The target is a DUF3127 domain-containing protein from Elizabethkingia: MELRGILLNKSEVKTFESGFSIQEFYLDCKRFNPNTGEPIENVLKFQTSRSVVLDTLSGLSKGQNVIVSFNPQGRVYDKKDGTGKGHAQNLDAWKIEIIQNNNTSGDHVGIDEDPDLPF

The starting design is a helical minibinder of 81 residues: SISERELEEIMEDFYEGESPPEVMDRFYRVAKRNGIFDREVYRLMKTAKRIMEEPGVSEAAIEKLLEELAALLKRKLREQS

Predicted complex (target, then binder):
Amino acid sequence: MELRGILLNKSEVKTFESGFSIQEFYLDCKRFNPNTGEPIENVLKFQTSRSVVLDTLSGLSKGQNVIVSFNPQGRVYDKKDGTGKGHAQNLDAWKIEIIQNNNTSGDHVGIDEDPDLPF
Amino acid sequence: SISERELEEIMEDFYEGESPPEVMDRFYRVAKRNGIFDREVYRLMKTAKRIMEEPGVSEAAIEKLLEELAALLKRKLREQS
Repeated sequence: MELRGILLNKSEVKTFESGFSIQEFYLDCKRFNPNTGEPIENVLKFQTSRSVVLDTLSGLSKGQNVIVSFNPQGRVYDKKDGTGKGHAQNLDAWKIEIIQNNNTSGDHVGIDEDPDLPF
Repeated sequence: SISERELEEIMEDFYEGESPPEVMDRFYRVAKRNGIFDREVYRLMKTAKRIMEEPGVSEAAIEKLLEELAALLKRKLREQS
């Protein structure tokens, strides 16, 4: 699957003793109502451990326009405490392409400076 | 054993949404801590890492490899006792 979005934030890279690394990032994948033209909020969290995506993210800045290729992953599981079913979901990014004509100033909104928040 | 219980907890956390890289690191740590990180464990972990680098990764293939890794580590722990 592919989506176009604007980078809002990226986590620090977490590198494990086993040699794996993980990073999360958030894209503004805003859509528009086809009847009214009004924006529809669509902020999505992606995760990756793929070397090529981690390399691309290392050079990526807030406000850059990208195309992300990803695998949606979802699981229903039986809760450990026996209280019923749970659900887990992840967007696994395997490619990021930078859109060269990324000059839209209105889409780079002021981002909260709180380091503990993803935005 | 305590270590076998830890392996079961890791798989439960995977089913509850813990990411494959986090699960792999926890399996790695169990293997190193118990002196059971050998060539067989290394090959299985390397195969899982390779598959996780591929575009269009099969979630079923990752799950199967993690289950195989958990089973392998349990067997090696039992062989030590």

The site lies mostly on the target's strands and adjoining loops. It offers nonpolar surface at Phe16, Phe20, Ile22, Tyr77 and Trp94, polar groups at Ser18, Gln47, Ser51, Asn71 and Gln73, and charges at Glu17, Arg50, Arg75 and Lys80. All structures and binding outcomes here are computed by a model, not measured.

Each variant is made from the running best, initially the starting design, and compared with it. Residues below belong to the binder unless assigned to the target.

Variant 1. Loop residue Ser19 grazes target Ile22 and Gln47. What does S19R do?

Result: Predicted binding is about the same, and the change is not kept. Arg19 rests against both target residues, hydrogen-bonds to target Gln47 and forms a salt bridge with target Glu24. The cost of immobilizing a long, charged side chain may offset these gains.

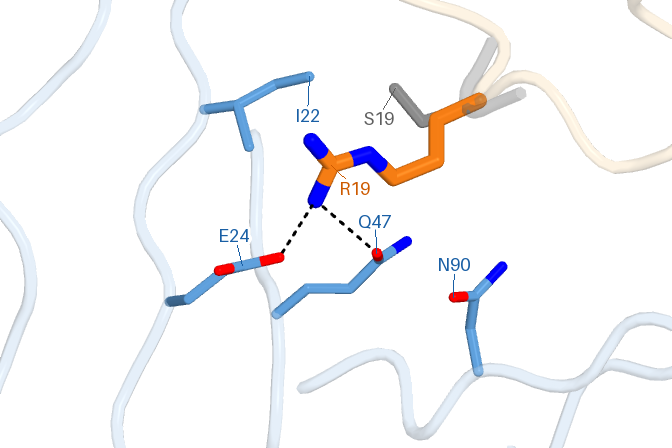
S19R, with the old side chain in gray, the new one in orange, and target Ile22, Glu24 and Gln47 in blue. Here and below, any dashes link polar atoms that lie close in one sampled model; some don't hold up in repeat predictions, and the text doesn't count them.

Variant 2. Glu16 in helix 1 lies against target Tyr77, Glu22 in helix 2 against target Phe16 and Ile22, and loop residue Pro55 against target Trp94. How does E16D/E22Q/P55H fare?

Result: It is far less likely to bind, by the model, and is dropped. No reliable pose emerges, and the effects of the three changes cannot be separated.

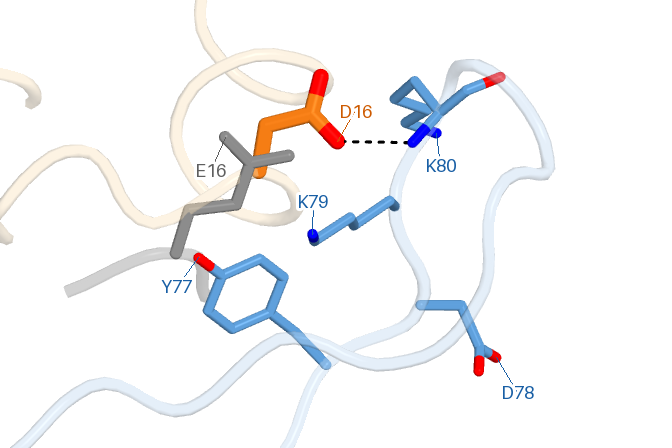
E16D beside target Tyr77 and Lys80.

Variant 3. Pro55 rests on target Trp94, while Glu59 in helix 4 meets target Gln73 and forms a salt bridge with target Arg75. What follows from P55L/E59G?

Result: The pair is predicted to destabilize the complex severely, leaving the binder's placement uncertain. Removing a proline and putting glycine in a helix could each loosen the backbone, but neither is tested alone.

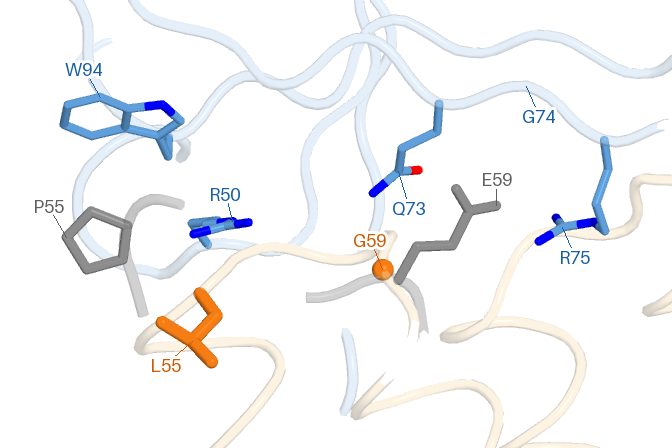
P55L/E59G laid onto the earlier design's pose, near target Gln73, Arg75 and Trp94.

Variant 4. Tyr15 in helix 1 brushes target Arg75 and Tyr77, Lys49 in helix 3 lies along target Phe20, and Pro55 meets target Trp94. What is the effect of Y15Q/K49Q/P55D?

Result: Binding is predicted to be greatly impaired, with no dependable pose. Aspartate seems a poor replacement for a proline lying against tryptophan, though the other changes may contribute.

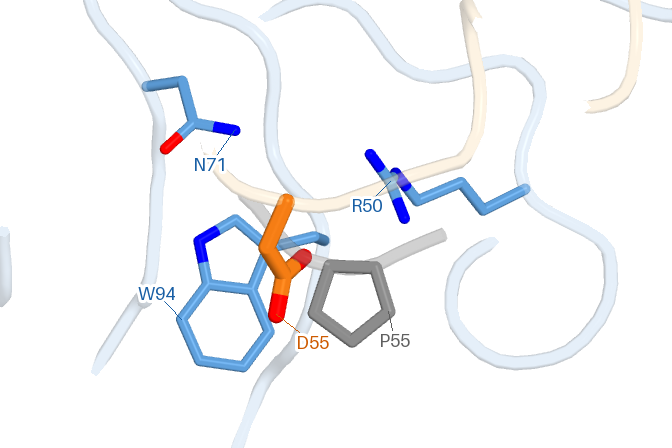
P55D with target Arg50, Asn71 and Trp94.

Variant 5. Glu53 in helix 3 leans on target Arg50 and hydrogen-bonds to the backbone and side chain of target Ser51. What happens with E53Y?

Result: This change alone makes the design far less likely to bind, by the model, which cannot place it with confidence. A bulky phenol probably cannot reproduce the carboxylate's hydrogen bonds to target Ser51.

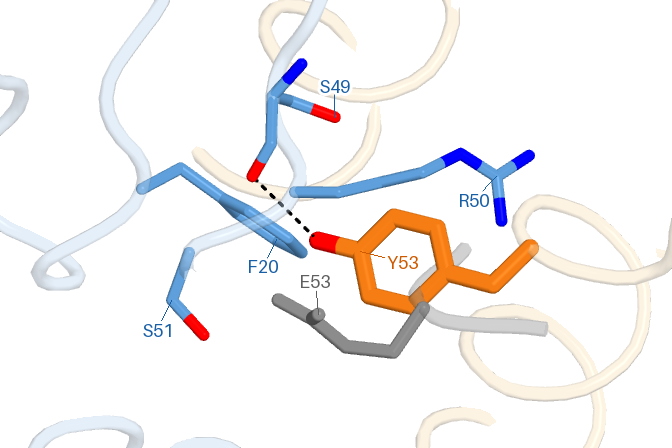
E53Y near target Arg50 and Ser51.

Variant 6. Pro21 in helix 2 nestles among target Phe20, Ile22 and Ser49. How does P21Y compare?

Result: It is predicted to impair binding, and the pose is uncertain. Tyrosine may be too large for a space that suits proline's compact ring.

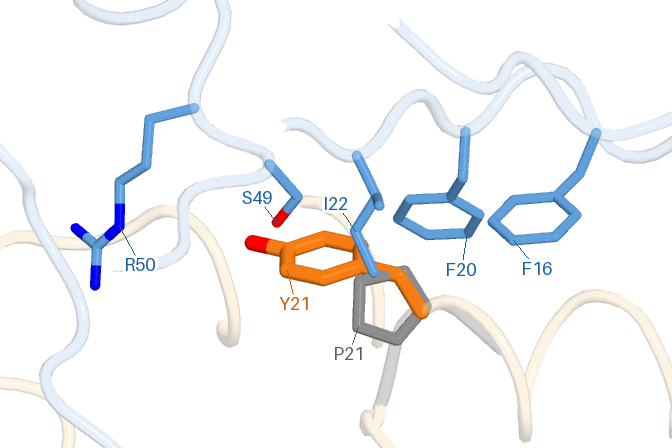
P21Y laid onto the earlier design's pose, among target Phe20, Ile22 and Ser49.

Variant 7. Asp25 in helix 2 touches target Phe16 and hydrogen-bonds to the backbone of target Glu17 and Ser18, as well as that serine's hydroxyl. Tyr15 skims target Arg75 and Tyr77, and Pro55 sits on target Trp94. What does Y15R/D25E/P55G do?

Result: The model predicts a less stable complex and settles on no clear pose. Glycine would remove the ring that meets target Trp94, a plausible cause that this combination does not isolate.

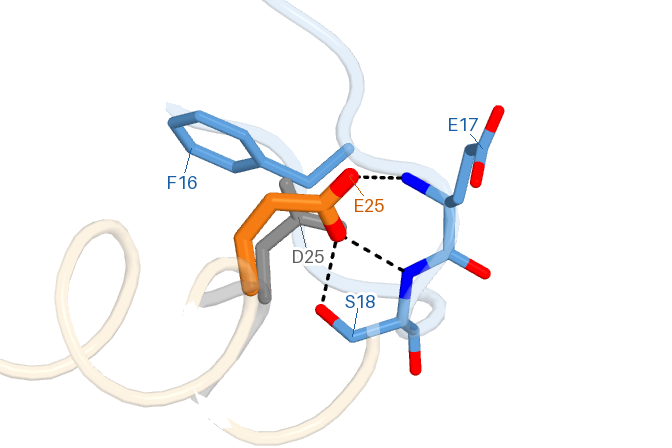
D25E beside target Phe16, Glu17 and Ser18.

Variant 8. Pro21 contacts target Phe20, Ile22 and Ser49. What comes of P21D?

Result: It is predicted to impair binding sharply. There is no trustworthy pose to inspect, but a charge in this largely nonpolar spot appears to cost even more than tyrosine's bulk.

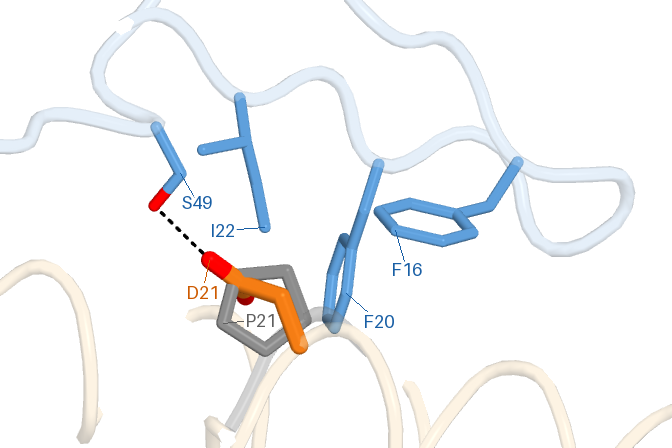
P21D among target Phe16, Phe20, Ile22 and Ser49.

Variant 9. Arg29 in helix 2 just reaches target Glu17, and Glu53 engages target Arg50 and Ser51. How does R29E/E53Q fare?

Result: By the model, it is less likely to bind, and its placement is unresolved. Glu29 might repel target Glu17, and a neutral Gln53 might be a poorer hydrogen-bond acceptor for target Ser51. Either could explain the loss.

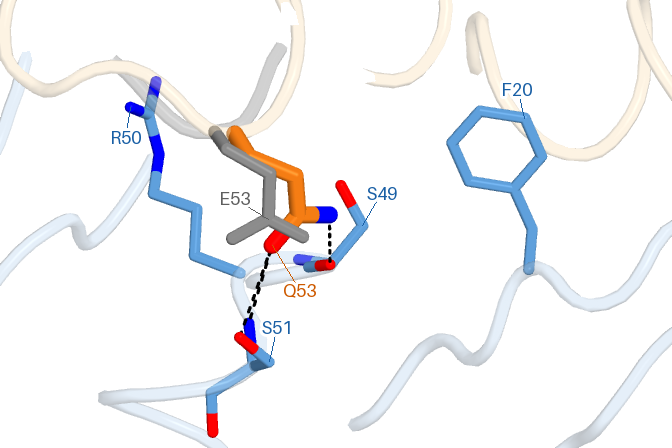
E53Q near target Arg50 and Ser51.

Variant 10. Ser19 lightly touches target Ile22 and Gln47, and Pro55 lies against target Trp94. What is the effect of S19L/P55G?

Result: A large destabilization is predicted, without a reliable pose. Every variant replacing Pro55 has lost ground, which suggests that its rigid ring matters, although other changes always accompany its removal.

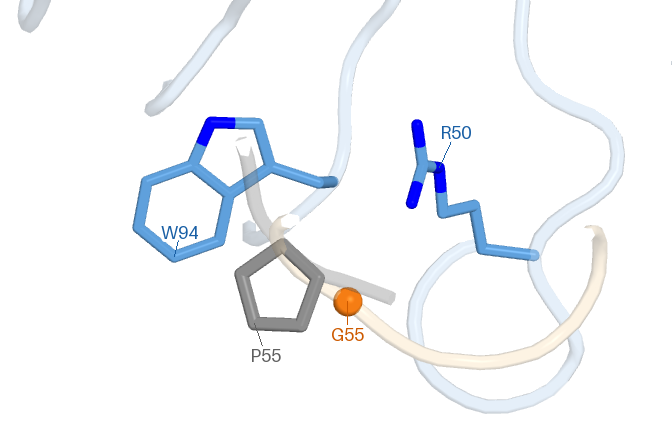
P55G with target Arg50 and Trp94.

Variant 11. Glu12 in helix 1 forms a salt bridge with target Lys80. What happens when E12R reverses its charge?

Result: Predicted binding is essentially unchanged, and Glu12 stays. Arg12 makes no lasting contact with the target, so the salt bridge appears dispensable, perhaps because water competes well for both charges.

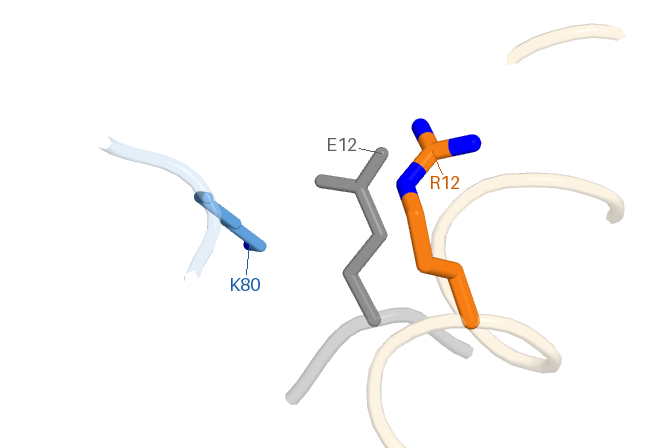
E12R with target Lys80.

Variant 12. Loop residue Gly56 grazes target Asn71 and Trp94. What does G56L do?

Result: The design is about as likely to bind as before, by the model, and the change is not kept. Leu56 only brushes target Asn71, so its added nonpolar surface probably finds little to cover.

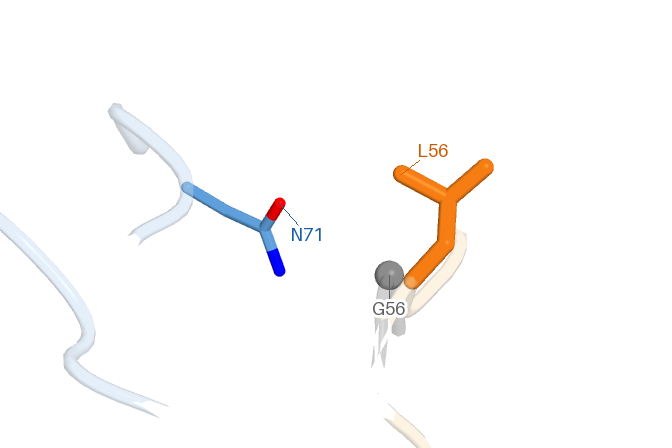
G56L beside target Asn71.

Variant 13. Phe14 in helix 1 rests on target Arg75. In helix 2, Glu22 meets target Phe16 and Ile22, and Tyr28 covers target Glu17 and Ser18. How does F14M/E22T/Y28W compare?

Result: It is predicted to impair binding heavily, and no pose is convincing. The lost ring at 14, the helix-disfavoring threonine at 22 and the larger ring at 28 are all possible causes.

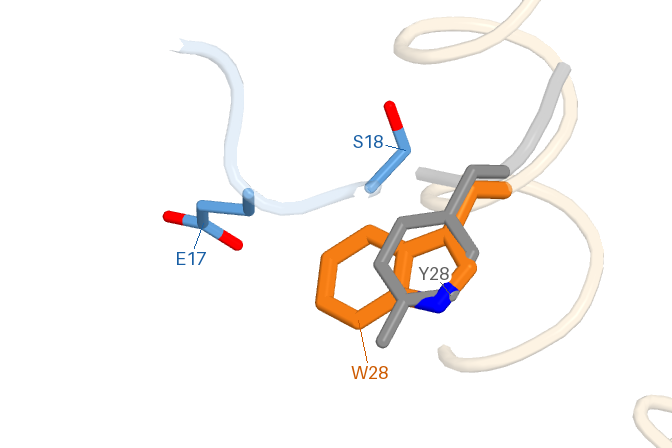
Y28W beside target Glu17 and Ser18.

Variant 14. Phe14 contacts target Arg75, Pro21 sits among target Phe20, Ile22 and Ser49, and Glu53 engages target Arg50 and Ser51. What follows from F14D/P21L/E53Y?

Result: The model finds binding far less likely and gives no dependable pose. E53Y is already very damaging alone, so little can be learned about the other two changes.

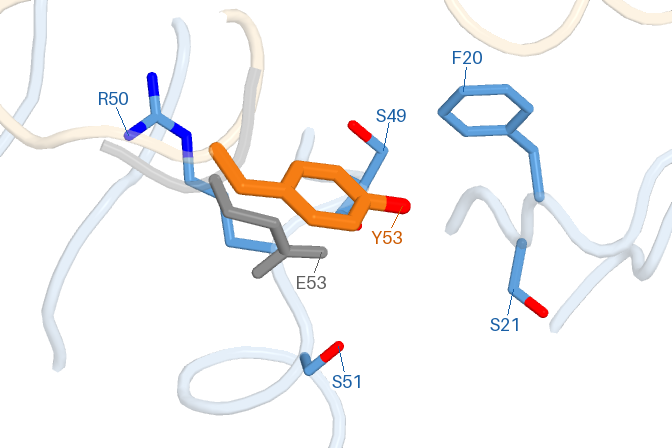
E53Y, with the variant laid onto the earlier design's pose, near target Phe20, Arg50 and Ser51.

Variant 15. Lys49 lies along target Phe20, and Gly56 skims target Asn71 and Trp94. What comes of K49W/G56L?

Result: The pair is predicted to destabilize the complex, and the pose is uncertain. Since G56L alone is neutral, K49W is the likelier cause. A rigid indole may not fit where lysine's flexible chain meets target Phe20.

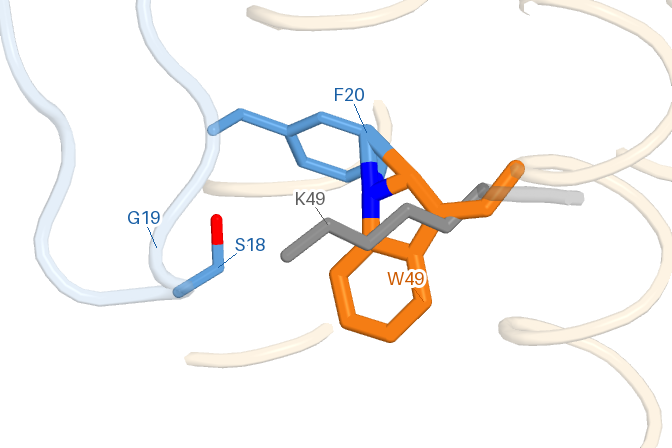
K49W near target Ser18, Gly19 and Phe20.

Variant 16. Tyr15 makes only glancing contact with target Arg75 and Tyr77, as does Arg29 with target Glu17, and Gly56 with target Asn71 and Trp94. How does Y15R/R29Q/G56N fare?

Result: It is predicted to improve binding and replaces the starting design as the running best. Gln29 hydrogen-bonds to target Glu17, and the unchanged Lys32 gains a salt bridge to that same residue. Arg15 and Asn56 remain at the margin of the interface. The new bonds around target Glu17 offer a likely explanation, but no single change can take the credit.

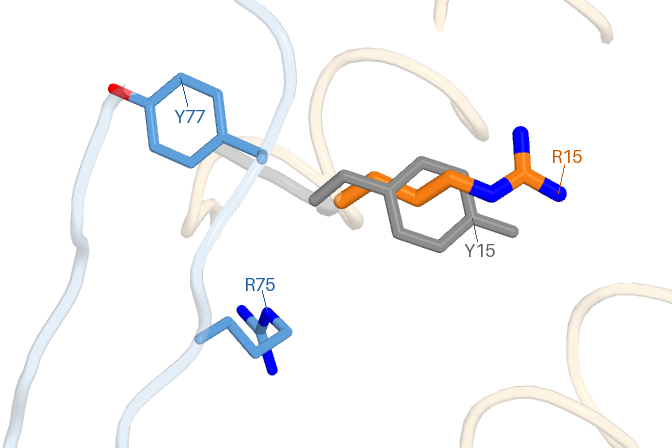
Y15R beside target Arg75 and Tyr77.

Variant 17. Asp25 touches target Phe16 and hydrogen-bonds to the target loop at Glu17 and Ser18. Glu59 meets target Gln73 and pairs with the charge of target Arg75. What does D25E/E59L do?

Result: The complex is predicted to be more stable, and both changes are carried forward. Glu25 keeps the hydrogen bonds to the loop, although its charge lies close to that of target Glu17. Leu59 gives up the salt bridge and lies against target Gln73 and Arg75. Covering the nonpolar stems of those side chains may repay the lost charge pair, but the two changes are not tested separately.

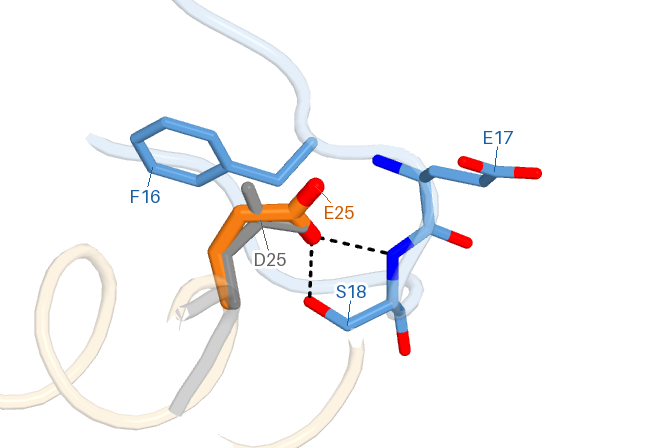
D25E with target Phe16, Glu17 and Ser18.

Variant 18. In the running best, Glu16 contacts target Tyr77 and Lys80, Tyr28 covers target Glu17 and Ser18, and loop residue Val57 grazes target Arg50, Asn71 and Gln73. What is the effect of E16Q/Y28T/V57S?

Result: It is predicted to impair binding greatly and is discarded. Gln16 keeps its neighbors and Ser57 gains a hydrogen bond to target Arg50, but Thr28 scarcely reaches target Ser18. Elsewhere, Glu25 loses its bond to the hydroxyl of target Ser18, and the backbone of Met52 loses its bond to target Arg50. Tyrosine may help hold the target loop against Glu25, and Ser57 may draw target Arg50 away from Met52.

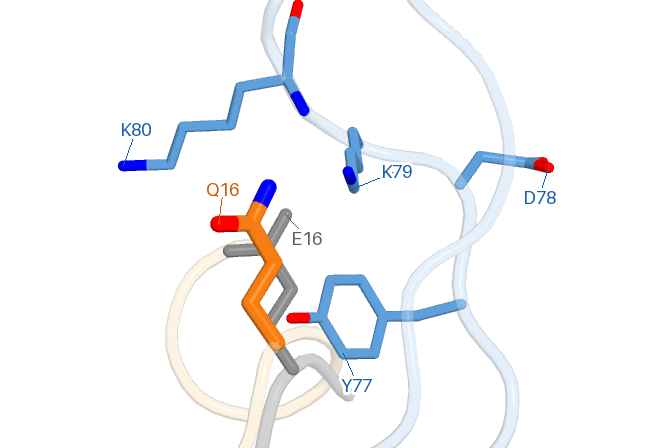
E16Q beside target Tyr77 and Lys80.

Variant 19. Ser19, in the loop before helix 2, brushes target Ile22 and Gln47. What happens with S19P?

Result: The design is more likely to bind, by the model, and becomes the running best. Pro19 settles against target Ile22 and Gln47, while Pro21 loses its packing against target Phe20 and Glu25 its packing against target Glu17. Arginine at 19 reaches the same two residues without benefit, albeit in the starting design, so proline's advantage may come from stiffening the loop as it makes contact.

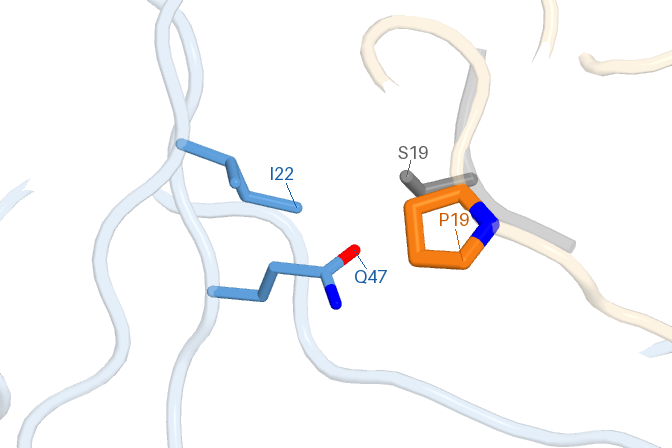
S19P beside target Ile22 and Gln47.

The best design overall is variant 19, which carries Y15R/S19P/D25E/R29Q/G56N/E59L. By the model, it is far more likely to bind than the starting design, and its interface is predicted with confidence.

Its sequence is: SISERELEEIMEDFREGEPPPEVMERFYQVAKRNGIFDREVYRLMKTAKRIMEEPNVSLAAIEKLLEELAALLKRKLREQS

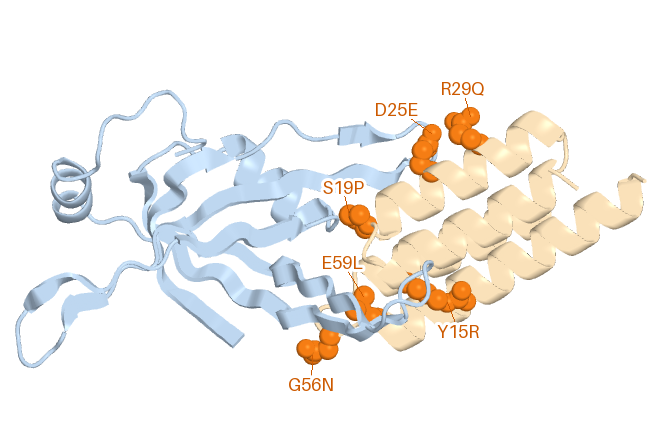
The whole final complex, with the target in pale blue, the binder in pale orange and the side chains that differ from the start as orange spheres.

Against the target's nonpolar patch at Phe16, Phe20 and Ile22, the predictions favor compact, rigid prolines at binder positions 19 and 21. Met24, Met52 and the flexible chain of Lys49 cover target Phe20. At the target loop bearing Glu17 and Ser18, they favor a polar network: a carboxylate at 25 accepts hydrogen bonds, Tyr28 lies over the loop, and Gln29 and Lys32 engage target Glu17.

Along the rest of the site, the predictions favor Glu53, whose carboxylate bonds to target Ser51 while the nearby binder backbone holds target Arg50. Pro55 on target Trp94, Phe14 on target Arg75 and Leu59 on target Gln73 and Arg75 also appear suitable, though that evidence comes only from combined changes.

The clearest things to avoid, by the model, are tyrosine or aspartate at 21 and tyrosine at 53. Tryptophan at 49 and replacements for Pro55 or Tyr28 are probably unfavorable too, whereas positions 12 and 56 tolerate the single changes tried. A salt bridge alone is a poor guide on this target, since gaining one at 19 or losing one at 12 leaves predicted binding about the same.